# Substitutions in a nanobody against a Chloroflexota transporter-associated domain

The target is a transporter-associated domain-containing protein from unclassified Chloroflexota, possibly a single domain of it.

Target sequence: MQFDGQLRIEEVNEKLGIHLTESGDYETIAGFILYALHHIPKEGEQFRTDNVRITVTRMEGPKIEKVLITRL

Starting nanobody, numbered sequentially like the target: EVQLVESGGGLVQPGGSLRLSCAASGRLSDKYFYAWFRQAPGQEREFVAGINGALNATLYADSVRGRFTNSRDNSKNTLYLQMNSLRAEDTAVYYCAAADLRGKDSSLDPDSYEYWGQGTLVTVSS

Computed backbone of the complex, before any changes:
Amino acid sequence: MQFDGQLRIEEVNEKLGIHLTESGDYETIAGFILYALHHIPKEGEQFRTDNVRITVTRMEGPKIEKVLITRL
Amino acid sequence: EVQLVESGGGLVQPGGSLRLSCAASGRLSDKYFYAWFRQAPGQEREFVAGINGALNATLYADSVRGRFTNSRDNSKNTLYLQMNSLRAEDTAVYYCAAADLRGKDSSLDPDSYEYWGQGTLVTVSS
Repeated sequence: MQFDGQLRIEEVNEKLGIHLTESGDYETIAGFILYALHHIPKEGEQFRTDNVRITVTRMEGPKIEKVLITRL
Repeated sequence: EVQLVESGGGLVQPGGSLRLSCAASGRLSDKYFYAWFRQAPGQEREFVAGINGALNATLYADSVRGRFTNSRDNSKNTLYLQMNSLRAEDTAVYYCAAADLRGKDSSLDPDSYEYWGQGTLVTVSS
């Protein structure tokens, strides 16, 4: 399922029925990804957490615009 | 201070497998980002795989994705890198490293890592 990078983590969790870690250190799925990777991703970069794979599908400069979340 | 000791390197044929271990002194802290780097002769250290301790997130360099799996076992204070389908170009000294990267975006840069193991040699050759 594809999401706007600015969508809040709580909303992503609700829409997918998943439990990505919520934290005061980030509010959006883009913020979660930057916190998880500790680098600005390239388009197409992916990682795994919990039972999902997250793929950054669109970048605008350093900004994460679109992401794909796939249940594993 | 965290001390890291790699083990499990050796000589293996192409297509083979090895599992590297990185034993940490004391507990594996969730505040650290843990990474495996490798360095072939005449090359710079290259990021291979990482684990964000706070999120249990795992990531891989494109060159090893699908072939390598990194993990940690907190009960043994040990990180693992399972390397499958090895190729000659995987020949390198493999290092584990750790750093507190909070507030930083430098996980791919070896100069950002505070703690390093001594390295373990992996040779993939016929």

All structures are computed, and every change in binding is a prediction model's assessment of the interface, not a measurement.

1. A57P replaces the binder's Ala57, a CDR2 residue that rests against the target's Phe47. The calculation strongly disfavors the variant, and the starting design remains the running best. No reliable binding pose emerges. Proline restricts the backbone and may distort the adjoining Thr58 of the binder, whose main chain hydrogen-bonds to that of the target's Arg48.

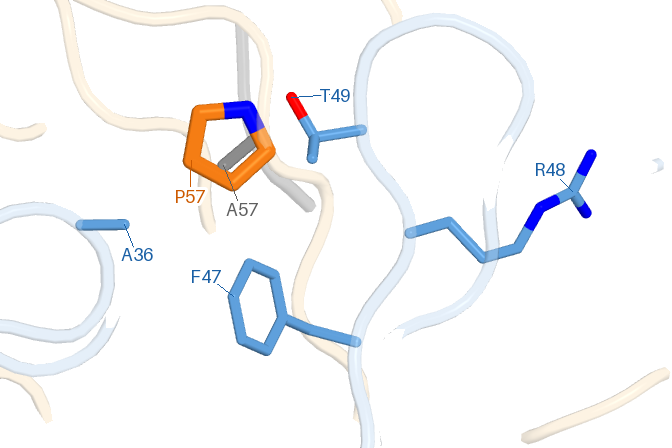
A57P near target residues Ala36, Phe47, Arg48 and Thr49, with the old side chain gray, the new one orange and the target's residues blue. Only one of the repeated predictions is pictured each time, with dashes for its possible hydrogen bonds; the text counts only contacts that most of the models share.

2. A54L enlarges a CDR2 alanine that only grazes the target's Tyr35. Predicted affinity is essentially unchanged, and the substitution is not kept. Leucine does pack against Tyr35, but the binder's Phe33 stops packing on the target's His38, and its Leu101 and Lys104 lose backbone hydrogen bonds to that histidine. The gain and the losses may cancel.

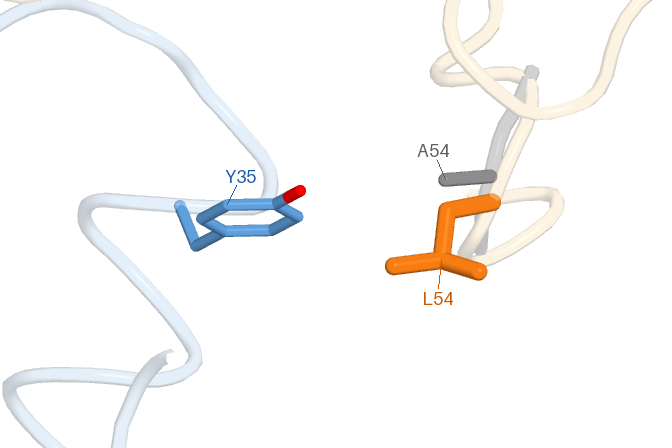
A54L beside the target's Tyr35.

3. L55P+A57V+S107N changes three contact residues. In CDR2, Leu55 lies against the target's Thr21, Phe32, Tyr35 and Ala36 and makes a backbone hydrogen bond to Thr49, while Ala57 meets Phe47. In CDR3, Ser107 hydrogen-bonds to the target's Leu37, His38 and His39. The variant is far inferior by the score and is discarded. The model cannot place it with confidence, and any of the three substitutions could be responsible.

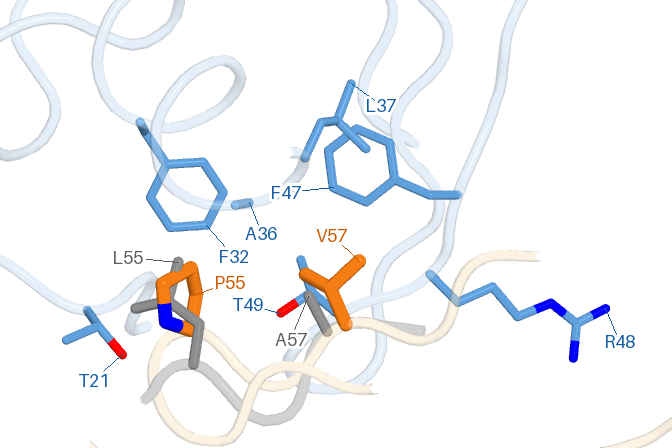
L55P and A57V with target residues including Phe32, Ala36, Phe47 and Thr49.

4. G53A adds a methyl group to a CDR2 glycine that has no stable contact with the target. Predicted affinity rises, and this variant becomes the running best. Ala53 makes no stable contact either, so contacts do not explain the gain. Alanine is less flexible than glycine and may steady the loop carrying the binder's Asn52 and Leu55.

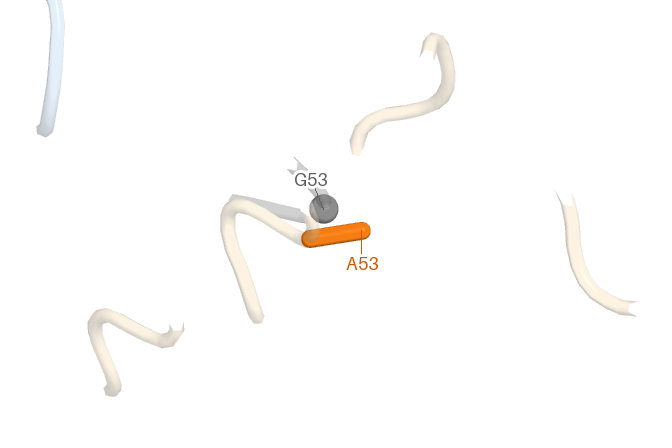
G53A, with no target residue near enough to be drawn.

5. A57F puts an aromatic ring in place of the methyl group that meets the target's Phe47. The variant is disfavored by the calculation and set aside. Phe57 reaches the target's Phe32, Ala36, Leu37, Phe47 and Thr49, and the binder's Asn56 gains a backbone hydrogen bond to Thr49. However, the binder's Asn52 loses its bond to the backbone of the target's Tyr35. The ring probably shifts CDR2, at a cost that wider packing does not repay.

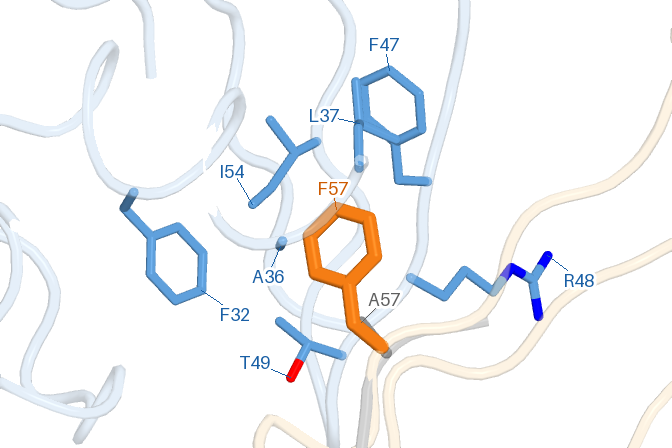
A57F among target residues including Phe32, Ala36, Leu37, Phe47 and Thr49.

6. T58I+D100S+K104L spans two loops. Thr58 in CDR2 pairs its backbone with that of the target's Arg48. In CDR3, Asp100 has no lasting contact, and Lys104 makes a backbone hydrogen bond to the target's His38. Predicted affinity rises sharply, and all three substitutions join G53A in the running best. Ile58 keeps the backbone pairing, Ser100 stays clear of the target, and Leu104 packs against His38. The binder's Phe33 and Ser106 give up their packing and backbone bond, respectively, with His38, and its Arg65 loses a hydrogen bond to the target's Gln46. Nonpolar cover for the histidine may help, as may isoleucine's preference for extended backbones, but the contributions cannot be separated.

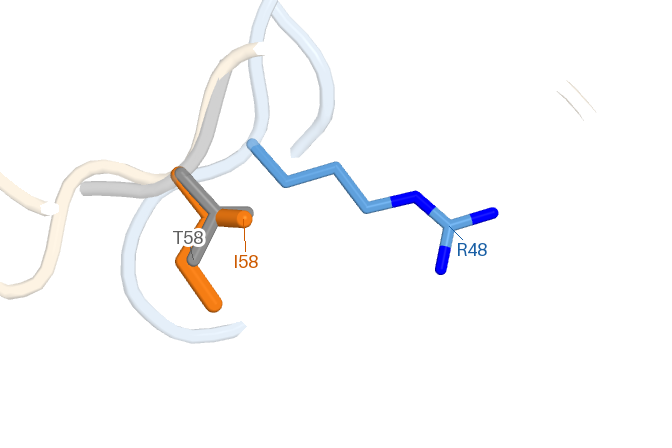
T58I beside the target's Arg48.

7. S107G removes the side chain of Ser107, which packs against the target's His38 and hydrogen-bonds to His39 and to the backbones of Leu37 and His38. By the score, the variant is far inferior to the running best, which stands. Gly107 retains only the main-chain bond with His38, and a new bond from the binder's Asn56 to the target's Asp50 does not compensate. The serine hydroxyl appears to anchor CDR3 on this stretch of the target.

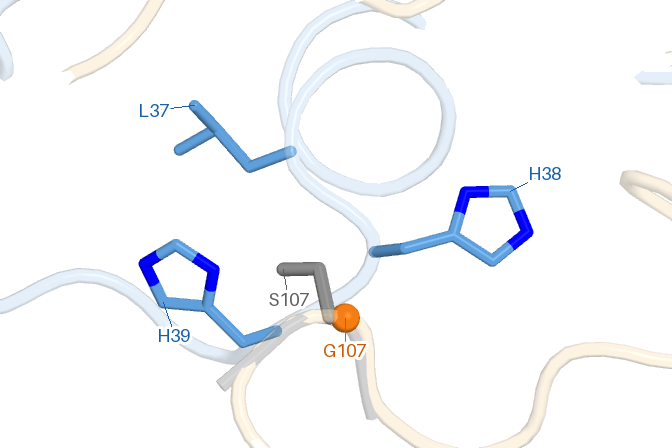
S107G with the target's Leu37, His38 and His39.

8. L104E introduces a negative charge where Leu104 packs against the target's His38. Predicted affinity falls steeply, so leucine stays. Glu104 makes no consistent contact, and a backbone hydrogen bond to His38 is lost from the binder's Leu101 while one appears from its Asp105. The carboxylate probably prefers solvent, giving up the packing that leucine supplies.

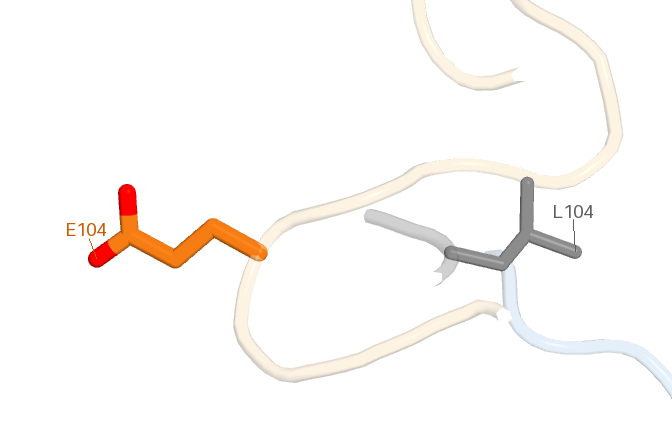
L104E, with the old binder laid onto the new pose and no target residue close enough to be drawn.

9. L108Y exchanges the CDR3 leucine lying against the target's His39 for a larger, more polar residue. The calculation disfavors the variant, and it is not adopted. Tyr108 both packs against His39 and hydrogen-bonds to it, and the binder's Asn56 gains a bond to the target's Asp50. These contacts do not account for the decline, though the rigid ring may fit less comfortably than leucine.

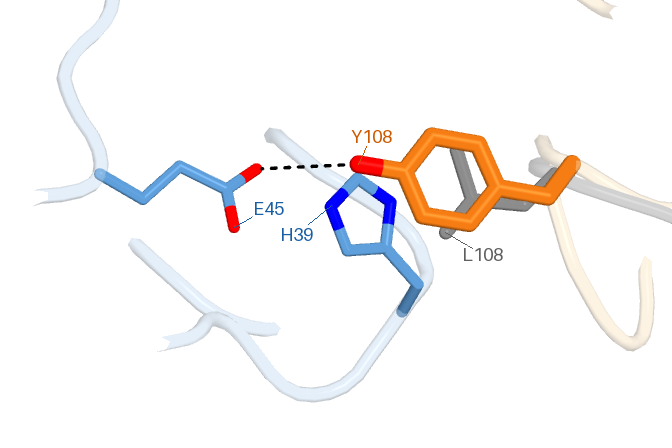
L108Y near the target's His39 and Glu45.

10. S107K places a long, positively charged side chain where serine meets the target's Leu37, His38 and His39. A large fall in predicted affinity leaves the running best in place. Lys107 keeps hydrogen bonds to the backbones of Leu37 and His38 but loses the His38 packing and the His39 bond. Elsewhere, the binder's Leu55 reaches the target's Tyr26, and its Asn56 bonds to Asp50. Glycine loses the same packing and His39 bond, suggesting that both depend on serine's short polar side chain.

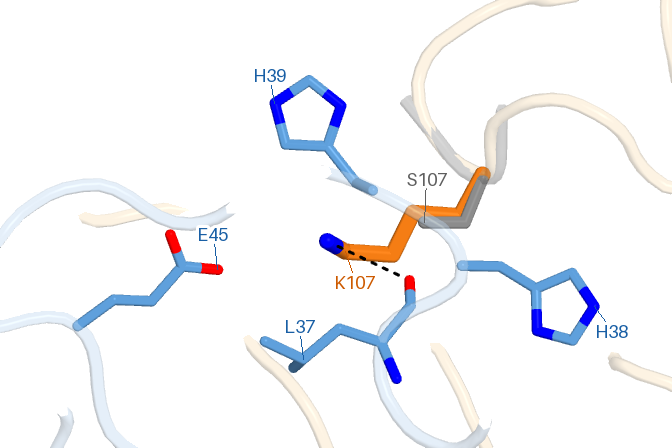
S107K with the target's Leu37, His38, His39 and Glu45.

11. L55V+N56G+L104I alters Leu55 on the target's patch around Phe32 and Tyr35, Asn56 at the fringe of the target's Arg48, Thr49 and Asp50, and Leu104 on its His38. The variant is inferior by the score and is dropped. Val55 and Ile104 keep their predecessors' partners, Gly56 no longer brushes Asp50, and the binder's Ala57 gains packing on the target's Ala36. Such similar contacts offer little explanation, although β-branched side chains may fit less closely and glycine may loosen the loop.

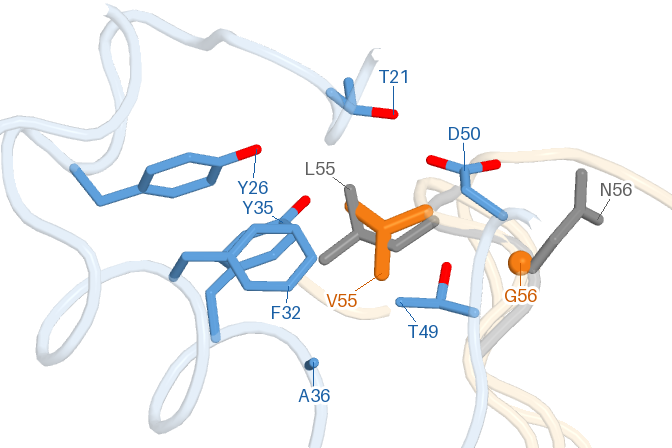
L55V and N56G with target residues including Phe32, Tyr35, Ala36, Thr49 and Asp50.

12. F33V+I58F+S106G touches all three CDRs. Phe33 skims the target's Ala36 and Leu37, Ile58 pairs with the backbone of its Arg48, and Ser106 lightly contacts its His38 and His39. The calculation heavily disfavors the combination, which is not retained. No dependable pose is found. Residues with little direct contact may still support the loops, but no single substitution can be blamed.

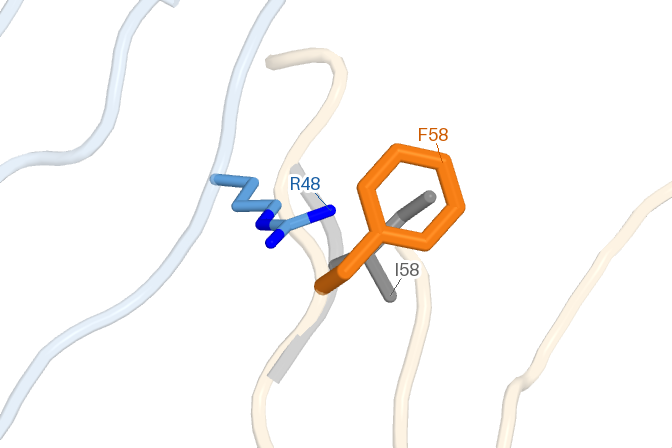
I58F near the target's Arg48, with the variant laid onto the earlier design's pose.

13. L55F+N56D+L59I is confined to CDR2, where Leu55 covers the target's Thr21, Phe32, Tyr35 and Ala36, Asn56 lies near its Asp50, and Leu59 rests on its Leu37. Predicted affinity falls markedly, and the running best is unchanged. Phe55 trades Thr21 for the target's Tyr26, Ile59 still meets Leu37, and Asp56 brings a negative charge close to Asp50. Repulsion between the carboxylates is a plausible cause, though it is not tested alone.

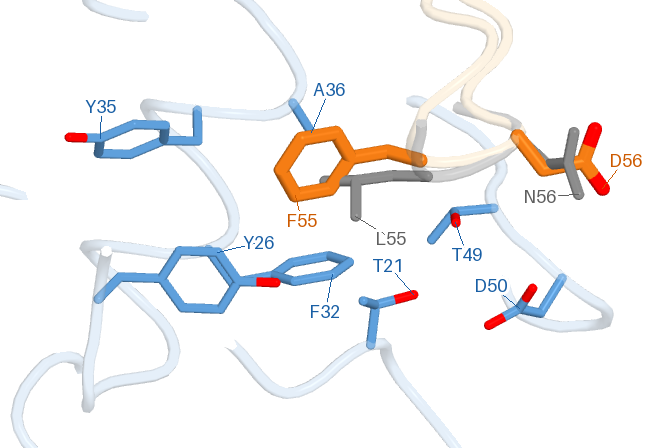
L55F and N56D with target residues including Thr21, Tyr26, Phe32, Tyr35 and Asp50.

14. L59F+S106D+L108I replaces the leucines that meet the target's Leu37 and His39, respectively, and the serine that grazes its His38 and His39. The score ranks the variant below the running best, so it is left behind. Phe59 extends from Leu37 to the target's His39 and Phe47, while Asp106 remains peripheral and Ile108 still packs on His39. The contacts reveal no clear cause, and broader packing again comes without a better prediction.

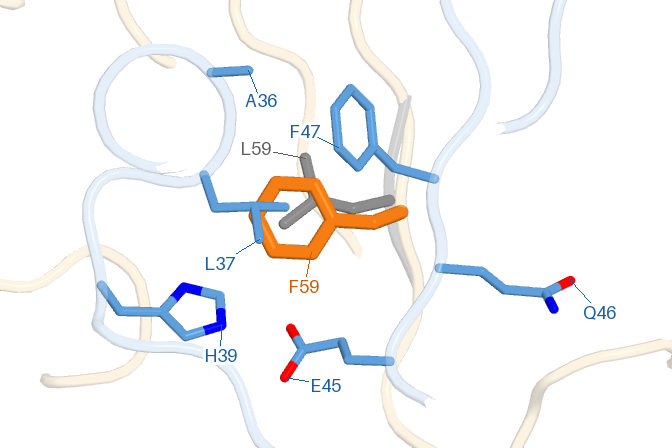
L59F among target residues including Leu37, His39 and Phe47.

15. N56V makes a nonpolar residue of the CDR2 asparagine that skirts the target's Arg48, Thr49 and Asp50. Predicted affinity falls, and asparagine is kept. Val56 has the same faint contacts, which leave the result unexplained. A neutral polar residue may suit this charged edge, or asparagine may adopt the loop's backbone shape more readily than valine.

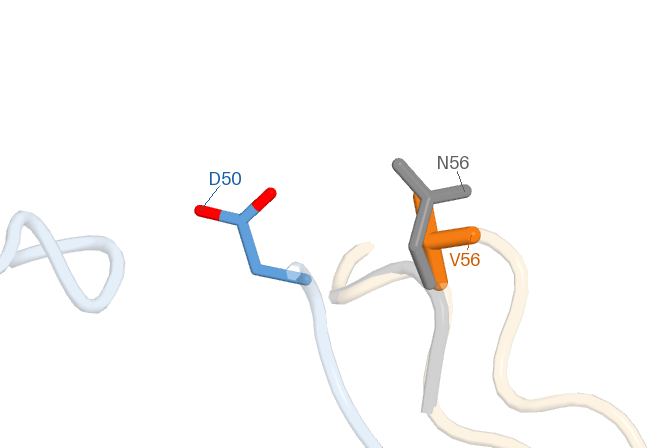
N56V near the target's Asp50.

16. A57V+R102K+S107Y enlarges Ala57 at the target's Phe47 and Ser107 at its Leu37, His38 and His39, and also changes Arg102, a CDR3 residue without a stable contact. The variant is far inferior by the score and is not carried forward. Its pose is uncertain. Positions 57 and 107 have each responded poorly to larger residues in single substitutions, so crowding at either is plausible.

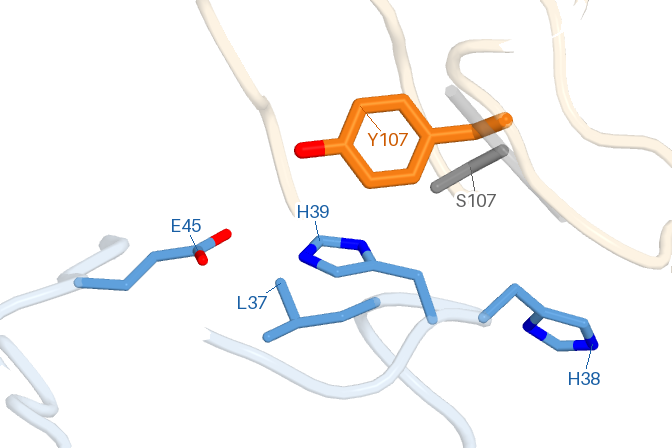
S107Y with the target's Leu37, His38, His39 and Glu45.

17. L101G+S106G+S107R reworks CDR3. Leu101 packs against the target's His38 and makes a backbone hydrogen bond to it, Ser106 is marginal, and Ser107 bonds to the target's Leu37, His38 and His39. The calculation strongly prefers the running best. The variant has no convincing pose. It removes two side chains that meet His38 and adds two flexible glycines, and either change could unsettle the loop.

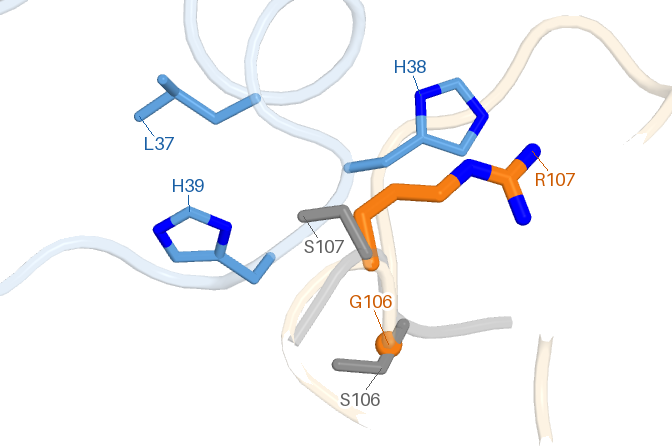
S107R and S106G near the target's Leu37, His38 and His39, with the variant laid onto the earlier design's pose.

18. S107V swaps the serine bonded to the target's Leu37, His38 and His39 for a slightly larger, nonpolar residue. Predicted affinity falls sharply, and serine is retained. The model finds no trustworthy pose. Valine is branched and cannot hydrogen-bond through its side chain, so together with glycine and lysine it suggests a need for both compactness and a hydroxyl.

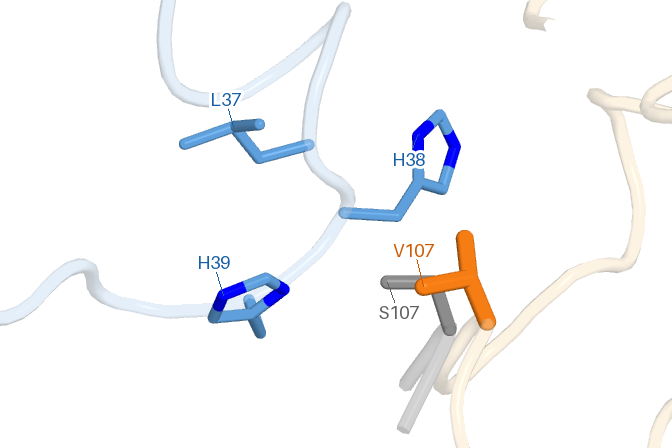
S107V with the target's Leu37, His38 and His39.

The best design overall is variant 6, carrying G53A+T58I+D100S+K104L. It is far superior to the starting nanobody by the score, and its predicted interface is of moderate confidence.

Final sequence: EVQLVESGGGLVQPGGSLRLSCAASGRLSDKYFYAWFRQAPGQEREFVAGINAALNAILYADSVRGRFTNSRDNSKNTLYLQMNSLRAEDTAVYYCAAASLRGLDSSLDPDSYEYWGQGTLVTVSS

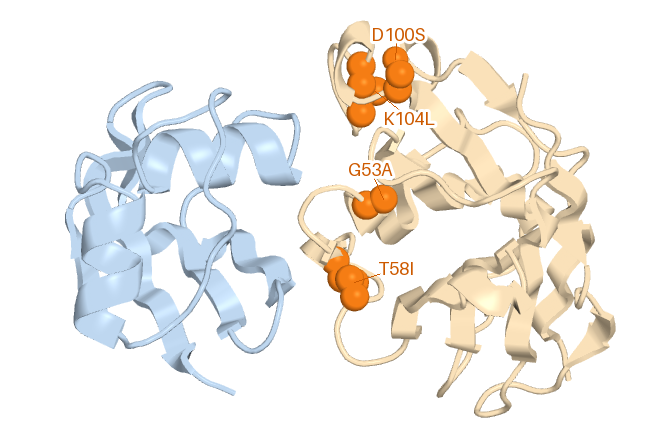
The whole final complex, with the target pale blue, the binder pale orange and the side chains that differ from the start as orange spheres.

The predictions favor a binder that holds this target with two loops. In CDR2, Asn52 hydrogen-bonds to the backbone of the target's Tyr35 and Ala36, and Leu55 covers the target's Thr21, Phe32, Tyr35 and Ala36. A small Ala57 meets the target's Phe47, Ile58 pairs with the backbone of its Arg48, and Leu59 rests on its Leu37. Alanine is preferred to glycine at binder position 53, and asparagine to valine at 56.

In CDR3, the predictions favor nonpolar packing around the target's two histidines, with the binder's Leu101 and Leu104 on His38 and Leu108 on His39. Among these leucines, the binder's Ser107 supplies a compact hydrogen-bonding side chain, and every variant that replaces it fares far worse.

The calculation argues against proline or bulk at binder position 57, glutamate at 104, tyrosine at 108 and, less certainly, a negative charge at 56 beside the target's Asp50. It favors keeping the close fit and backbone hydrogen bonds of both loops over enlarging side chains to reach more of the target.